The target is urease subunit gamma 2 from Brucella abortus.

Target sequence: MHLTPREFDKLVIHMLSDVALKRKNKGLKLNHPEAVAVLSAYVLDGAREGKTVEEVMDGARSVLKADDVMDGVPDLLPLIQVEAVFSDGSRLVSLHNPIT

Starting nanobody, numbered sequentially along the chain: EVQLVESGGGLVQPGGSLRLSCAASGFTFSDYSMSWVRQAPGKGLEWIGRINYEGNTDYNPSLKSLVTISRDNSKNTLYLQMNSLRAEDTATYYCARPLFGALVFVASPEGFDYWGQGTTVTVSS

Here is the predicted structure of the unmutated complex.
Amino acid sequence: MHLTPREFDKLVIHMLSDVALKRKNKGLKLNHPEAVAVLSAYVLDGAREGKTVEEVMDGARSVLKADDVMDGVPDLLPLIQVEAVFSDGSRLVSLHNPIT
Amino acid sequence: EVQLVESGGGLVQPGGSLRLSCAASGFTFSDYSMSWVRQAPGKGLEWIGRINYEGNTDYNPSLKSLVTISRDNSKNTLYLQMNSLRAEDTATYYCARPLFGALVFVASPEGFDYWGQGTTVTVSS
Repeated sequence: MHLTPREFDKLVIHMLSDVALKRKNKGLKLNHPEAVAVLSAYVLDGAREGKTVEEVMDGARSVLKADDVMDGVPDLLPLIQVEAVFSDGSRLVSLHNPIT
Repeated sequence: EVQLVESGGGLVQPGGSLRLSCAASGFTFSDYSMSWVRQAPGKGLEWIGRINYEGNTDYNPSLKSLVTISRDNSKNTLYLQMNSLRAEDTATYYCARPLFGALVFVASPEGFDYWGQGTTVTVSS
């Protein structure tokens, strides 16, 4: 089986997000790649569920708070952009300072 | 091995224009989003913009009137066109590949897994 780079990244994002959320539920703070994966998976799932870009952007602001991540991680995520397939096509979701 | 090599930097007068190039190798360039980032002397990194695998661009709002990012997938090359250059645009300019670069871009040093060596642009009369 051969995965395209996009298919491979999607798999890794979802797997890392699942692991990261188990850690968060235990009270552990997330590192940078874990935070990126959680936010990215939220966007991908929202698009799959039929939400609009706007709904996903609004909801993403509630996914991780500064207390959920290690010190300095919010400053490392001033902008995250995720390519996702919505009902009206592929869109770029831009999240500015998503961890507050 | 992933390699990114910037070129085209140099001295330019205020009001001038310059086009930077980034030659990419060691990965399927056409499948990845790419970014330009700069660092002025003594300053932190500033994200300029990115271009995705389909050619769609997004720019730092403070720079969007001055810059255009393009790509030529047949040449594995990323471009940055800069116009109406000012002394404050003096910096080292880097191309970079985002961490989940086929799907996800993060605008910080930790958001990139590969960087070029940079090319220096000096805007001076």

All structures and binding outcomes here are predictions from a modelled interface, not measurements.

## Trial 1: V106L

What happens when V106L lengthens a hydrophobic side chain in the binder's CDR3?

Prediction: The modelled interface deteriorates. In the starting design, V106 nestles against target V36, L77 and I80, where a helix meets a loop and a strand. The leucine variant cannot be placed reliably, so its contacts are unknown, but the site may be too snug for an extra carbon. The starting design remains the current lead.

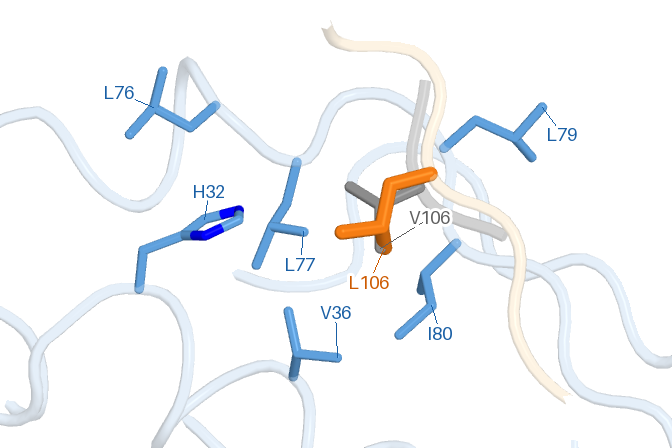
V106L is shown with the old side chain in gray, the new one in orange, and target residues including V36, L77 and I80 in blue. Throughout, dashed lines are the polar contacts of just the one model drawn; the description keeps to bonds found in a majority of the models.

## Trial 2: A102F

How does the binder respond to A102F, which adds an aromatic ring in CDR3?

Prediction: It ranks about the same, and the substitution is not kept. Like alanine, phenylalanine rests against target P5 and R6 and makes a backbone hydrogen bond to target D9. Binder L99 gains contact with target V36, while binder D31 and Y32 leave target P5 and binder E110 leaves target H32. There seems to be room for a ring beside this helix, but no net reward.

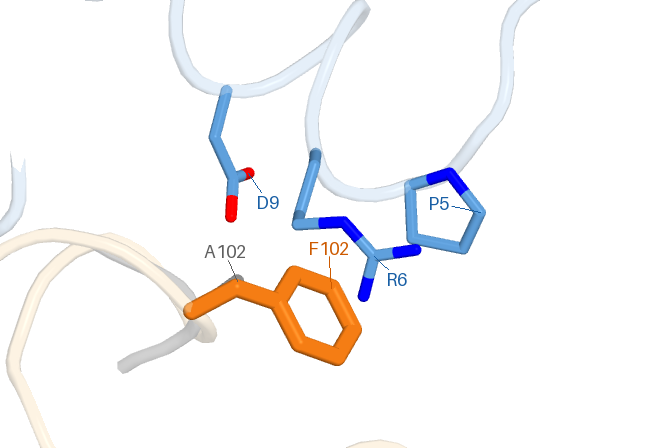
A102F is shown beside target P5, R6 and D9.

## Trial 3: V104M

What does V104M, a swap to a longer and more flexible side chain in CDR3, do to the design?

Prediction: Computed binding goes down, so valine stays. Binder V104 lies against I80 and V82, hydrophobic residues on the same face of a target strand. The methionine model is too uncertain to read contacts from. A compact, branched side chain plausibly fits that surface better than a long one.

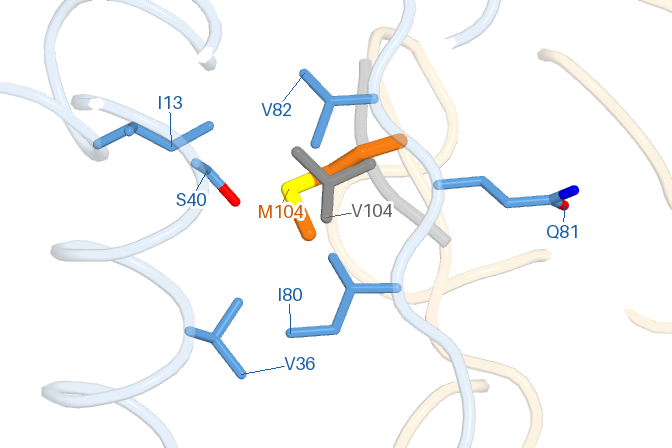
V104M appears among target I13, V36, S40, I80 and V82.

## Trial 4: R50H

In CDR2, what follows when R50H trades a long, positive side chain for a mostly neutral ring?

Prediction: Computed binding hardly changes. Binder R50 forms a salt bridge with target E83 and leans on target L92. Histidine is unlikely to reproduce that bridge, which suggests the charge pair is dispensable, although there is no dependable structure of the variant to confirm this. The current lead keeps arginine.

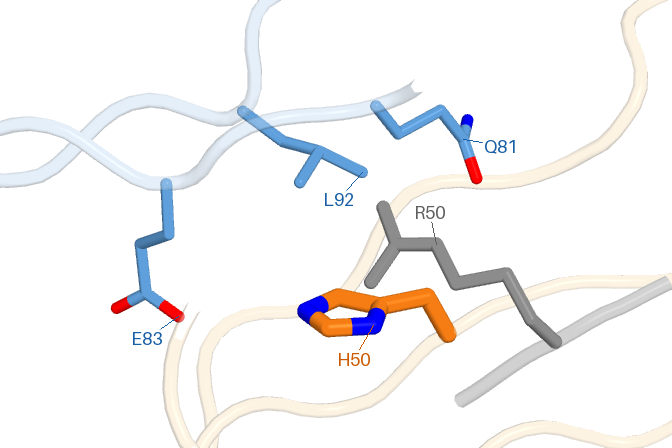
R50H is drawn with target Q81, E83 and L92.

## Trial 5: F105Q

How does F105Q, from aromatic to polar in CDR3, compare with the current lead?

Prediction: The two rank about level, and F105 is retained. Binder F105 touches target Q81, and their backbones share a hydrogen bond. Where glutamine would sit is unresolved. Since it offers the same backbone groups, one reading is that this position depends more on its main chain than on its ring.

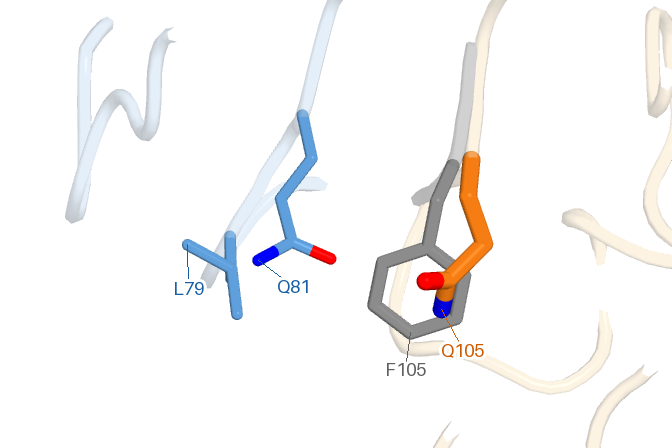
F105Q is shown next to target L79 and Q81.

## Trial 6: Y32V

What is the effect of shrinking a CDR1 side chain with Y32V?

Prediction: The substitution is expected to reduce affinity and is dropped. Binder Y32 lies against target P5, and aromatic rings generally pair well with proline. Valine may be too short to cover it, but the variant yields no trustworthy arrangement in which to check.

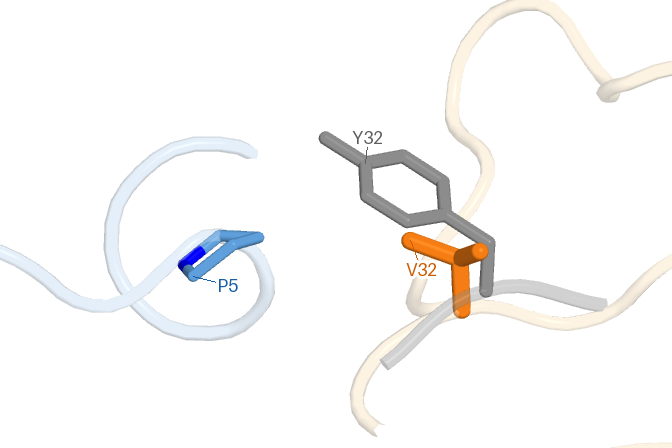
Y32V is shown with target P5.

## Trial 7: S108Y

Where does the design rank when S108Y puts a large aromatic residue further along CDR3?

Prediction: It ranks worse, leaving the current lead unchanged. Binder S108 contacts target L76 and hydrogen bonds to its backbone. With tyrosine, the binding geometry is uncertain. Its hydroxyl sits much farther from the main chain than serine's, and its ring may crowd this end of the target helix.

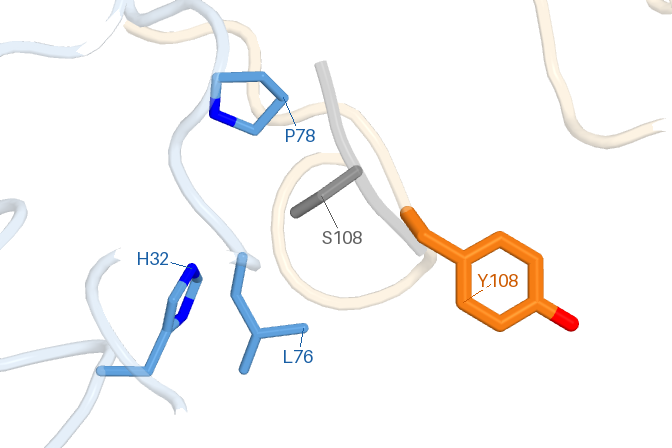
S108Y appears near target H32, L76 and P78.

## Trial 8: D58F

What comes of D58F, which replaces an acidic CDR2 residue with a hydrophobic ring?

Prediction: The modelled interface is about as good as before. Binder D58 only grazes target Q81 and L92, whereas phenylalanine settles onto L92, and binder A102 gains packing with target D9. However, binder R50 loses its contact with L92, and the binder's framework residue W47 parts from target L79. The gains and losses may cancel, and D58F is not carried forward.

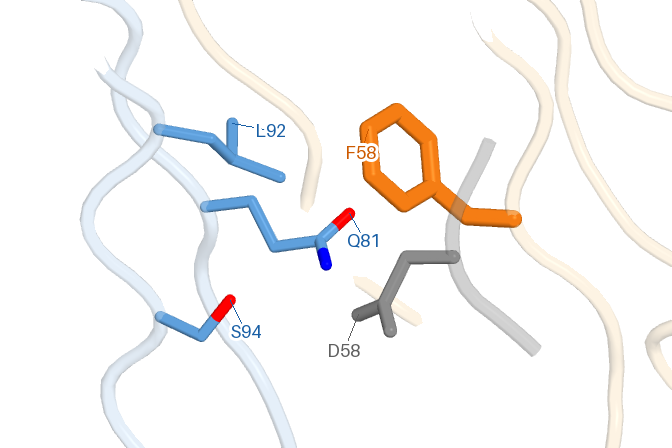
D58F is drawn alongside target Q81, L92 and S94.

## Trial 9: S108V

How does a small, branched hydrophobic residue fare in CDR3 with S108V?

Prediction: Expected affinity is essentially unchanged, and serine stays. Valine gives up the hydrogen bond to the backbone of target L76 but still touches that residue and also reaches target P78. Binder E110 loses contact with target H32 and L76. The serine hydrogen bond thus looks replaceable, making bulk the likelier problem with tyrosine.

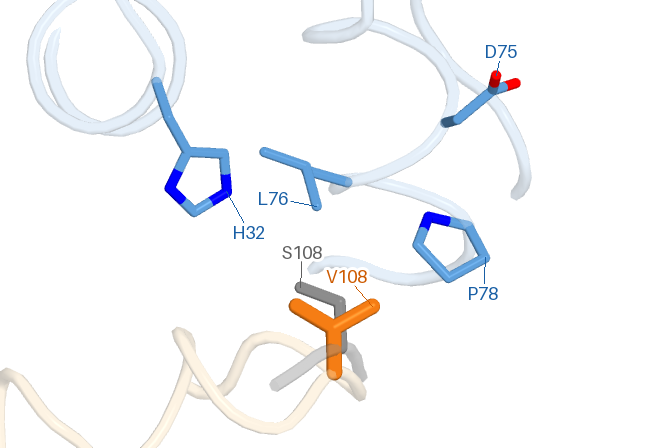
S108V is shown among target H32, D75, L76 and P78.

## Trial 10: A107V

What happens when A107V introduces branching at the neighbouring CDR3 position?

Prediction: Computed binding probably goes down, and the substitution is set aside. Binder A107 rests on target L79 and pairs with it through a backbone hydrogen bond. The valine variant has no well-defined placement. Branching so close to the main chain might disturb that pairing, though both the outcome and its explanation are tentative.

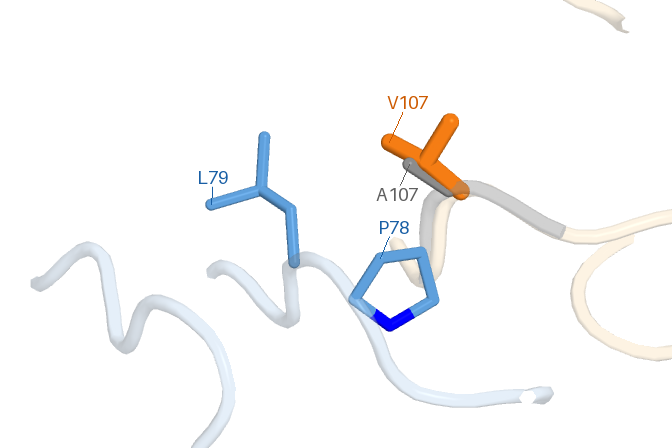
A107V appears beside target P78 and L79.

## Trial 11: L103Q

How does the design respond when L103Q makes a CDR3 side chain polar at similar size?

Prediction: Its rank barely moves, so leucine is kept. Binder L103 lies along target D9 and K10, while glutamine lies along target R6 and K10. Both keep the main-chain hydrogen bond with target E83, although in the variant binder Y32 and A102 lose touch with target P5. This charged stretch of helix apparently accepts either side chain.

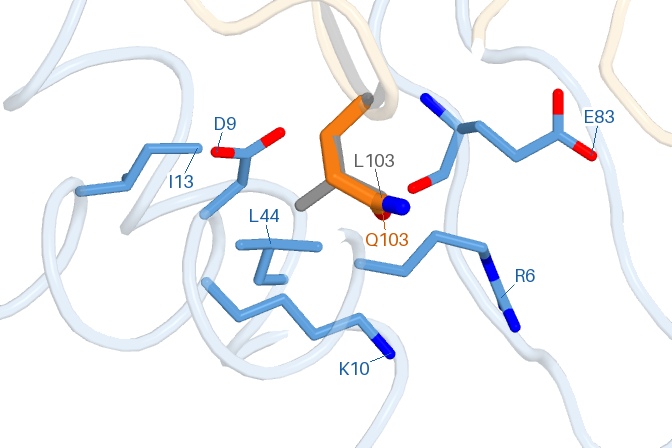
L103Q is drawn with target residues including R6, D9, K10 and E83.

## Trial 12: E110W

What does E110W, from an acid to a bulky aromatic residue late in CDR3, do to the interface?

Prediction: Computed binding holds steady. Tryptophan contacts target H32 and L76 just as glutamate does, and binder A102 adds a backbone hydrogen bond to target R6. That such different residues perform alike suggests a permissive position. The starting design is still the current lead.

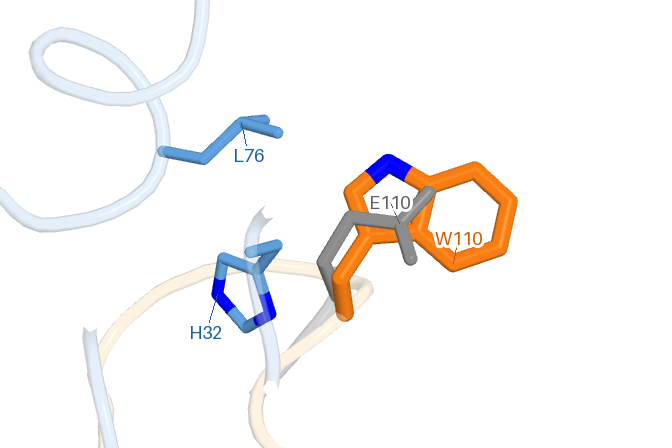
E110W is shown with target H32 and L76.

## Trial 13: G111S

What follows when G111S gives a CDR3 glycine a small polar side chain?

Prediction: The modelled interface improves, and this variant becomes the current lead. Glycine and serine both merely brush target H32, while binder W47 and R50 lose their packing against target L79 and L92, respectively. These contacts do not explain the gain. Serine allows fewer backbone conformations than glycine, so it may steady the loop.

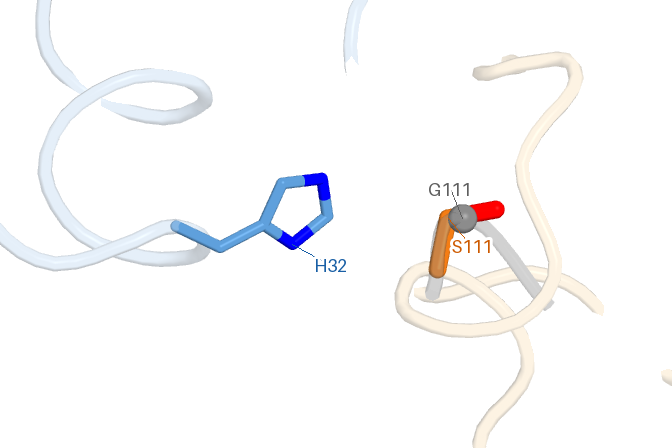
G111S appears near target H32.

## Trial 14: A107M

With S111 in place, how does A107M, a long unbranched side chain in CDR3, compare?

Prediction: The substitution is expected to enhance affinity, and it joins G111S in the current lead. Methionine preserves alanine's packing and backbone hydrogen bond with target L79. Elsewhere, binder W47 comes against target L79 and Q81, and binder R50 exchanges a hydrogen bond to target Q81 for a salt bridge with target E83. Binder Y53 loses contact with E83, but binder E54 no longer holds its negative charge near that target acid.

The benefit may come from these wider shifts. Unlike valine, methionine adds bulk without branching next to the backbone, which could explain their different outcomes, although valine was tried without S111.

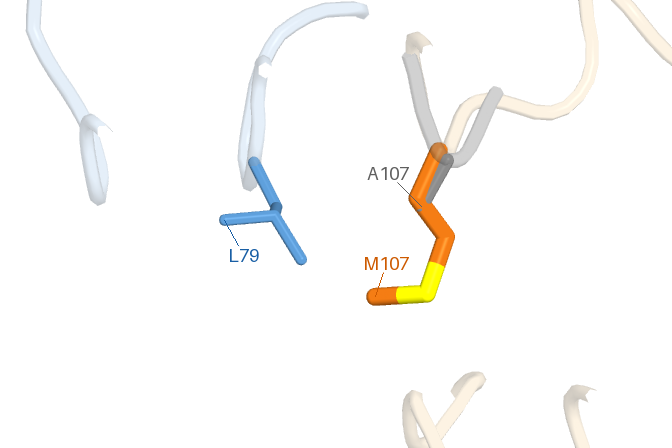
A107M is shown beside target L79.

## Trial 15: S33Y

What is the effect of enlarging a CDR1 residue with S33Y?

Prediction: Computed binding goes up, and the current lead now carries S33Y/A107M/G111S. Serine only skims target E83, and tyrosine makes similarly faint contact with target E83 and L92. The clearer changes are nearby: binder Y53 now packs against E83 and hydrogen bonds to it, while binder R50 leaves its salt bridge for a hydrogen bond to target Q81. Binder W47 loses contact with target L79 and Q81. The new ring may act indirectly, by rearranging how CDR2 meets the target strand.

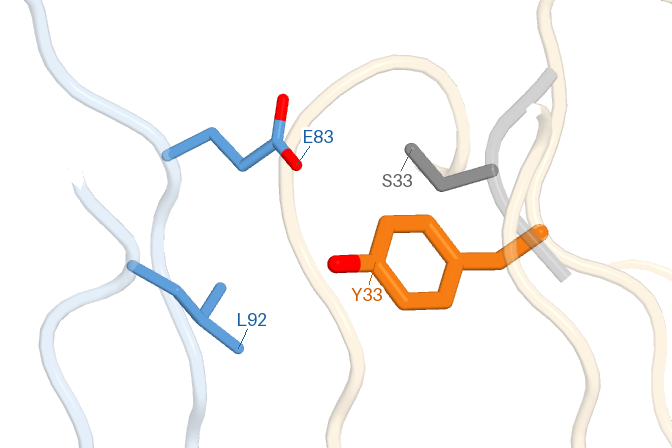
S33Y is drawn with target E83 and L92.

## Trial 16: A102G

What happens when A102G removes a methyl group from CDR3?

Prediction: The modelled interface deteriorates sharply, so alanine stays. In the current lead, A102 sits against target P5 and R6, with backbone hydrogen bonds to target R6 and D9. The glycine variant cannot be positioned with confidence. Given that phenylalanine is tolerated in the starting design, this position seems to need at least a small side chain, perhaps both to pack and to restrain the backbone.

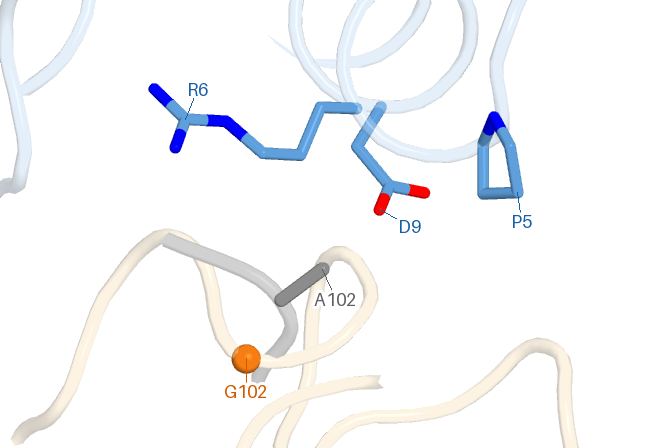
A102G appears with target P5, R6 and D9.

## Trial 17: V104N

How does the design fare when V104N places a small amide in the middle of CDR3?

Prediction: It ranks far worse and is discarded. Valine contacts target I80 and V82, whereas asparagine keeps V82, loses I80 and forms a hydrogen bond to target S40. Binder Y53 also lets go of target E83, and binder L99 of target P33. Gains elsewhere, including a hydrogen bond from binder S111 to target H32, do not compensate. The bond to S40 probably cannot repay the cost of burying an amide against a hydrophobic surface. Together with V104M, this points to a need for both compact shape and nonpolar character.

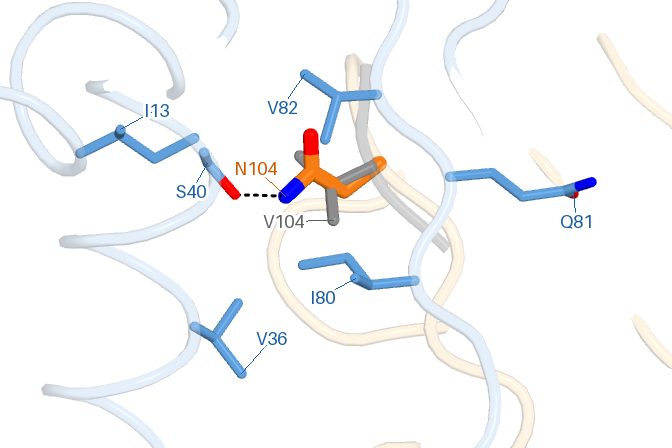
V104N is shown among target I13, V36, S40, I80 and V82.

## Trial 18: R50N

What does shortening a CDR2 side chain with R50N do to the current lead?

Prediction: Computed binding goes down steeply, and arginine is retained. Here binder R50 hydrogen bonds to target Q81, which asparagine scarcely reaches. Binder D58 picks up a hydrogen bond to Q81, but CDR3 loses packing on the target helices: binder F100 leaves target A37, and binder L103 leaves target D9 and I13 while gaining contact with target E83.

Because histidine makes little difference in the starting design, lost charge alone is an unlikely explanation. Side-chain size may matter, or the position may have become more sensitive as its surroundings changed.

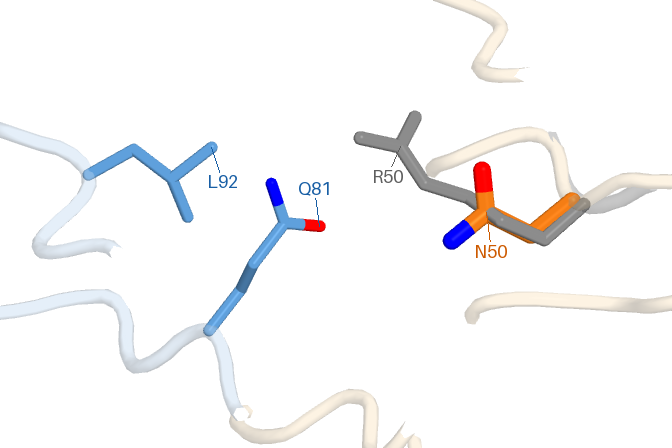
R50N is drawn beside target Q81 and L92.

## The resulting design

The best design overall carries S33Y/A107M/G111S. It ranks far better than the starting nanobody, and its interface is predicted with moderate confidence.

Final sequence: EVQLVESGGGLVQPGGSLRLSCAASGFTFSDYYMSWVRQAPGKGLEWIGRINYEGNTDYNPSLKSLVTISRDNSKNTLYLQMNSLRAEDTATYYCARPLFGALVFVMSPESFDYWGQGTTVTVSS

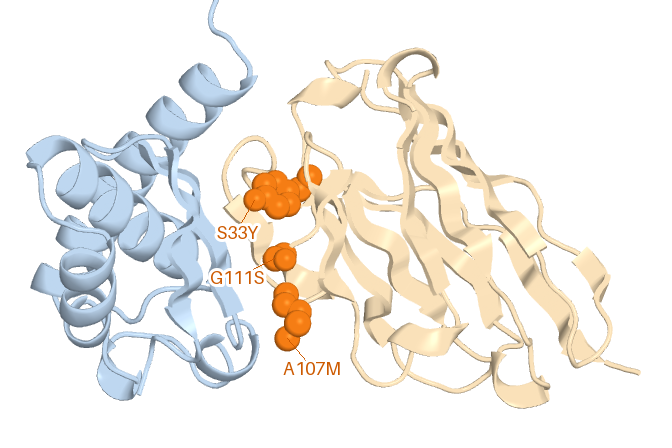
The whole final complex is shown with the target in pale blue, the binder in pale orange and the S33Y/A107M/G111S side chains as orange spheres.

## What this target wants

The predictions favor a CDR3 that runs along the target strand, with binder residues 103, 105 and 107 making backbone hydrogen bonds to target E83, Q81 and L79. Glutamine is tolerated at 103 or 105, while 107 does well with unbranched methionine and probably less well with valine. Between them, compact hydrophobic side chains are preferred: binder V104 against target I80 and V82, and binder V106 against target V36, L77 and I80.

On the target helices, binder F100 covers a hydrophobic patch around V12, I13 and V36, though no trial tests it. Near target P5, the models favor a side chain at binder position 102 and tyrosine over valine at 32. They also favor binder Y33 and S111, possibly for indirect support, with binder R50 and Y53 hydrogen bonding to target Q81 and E83.

In the binder, the predictions argue against longer side chains at 104 and 106, a polar residue at 104, glycine at 102, a bulky ring at 108 and asparagine at 50.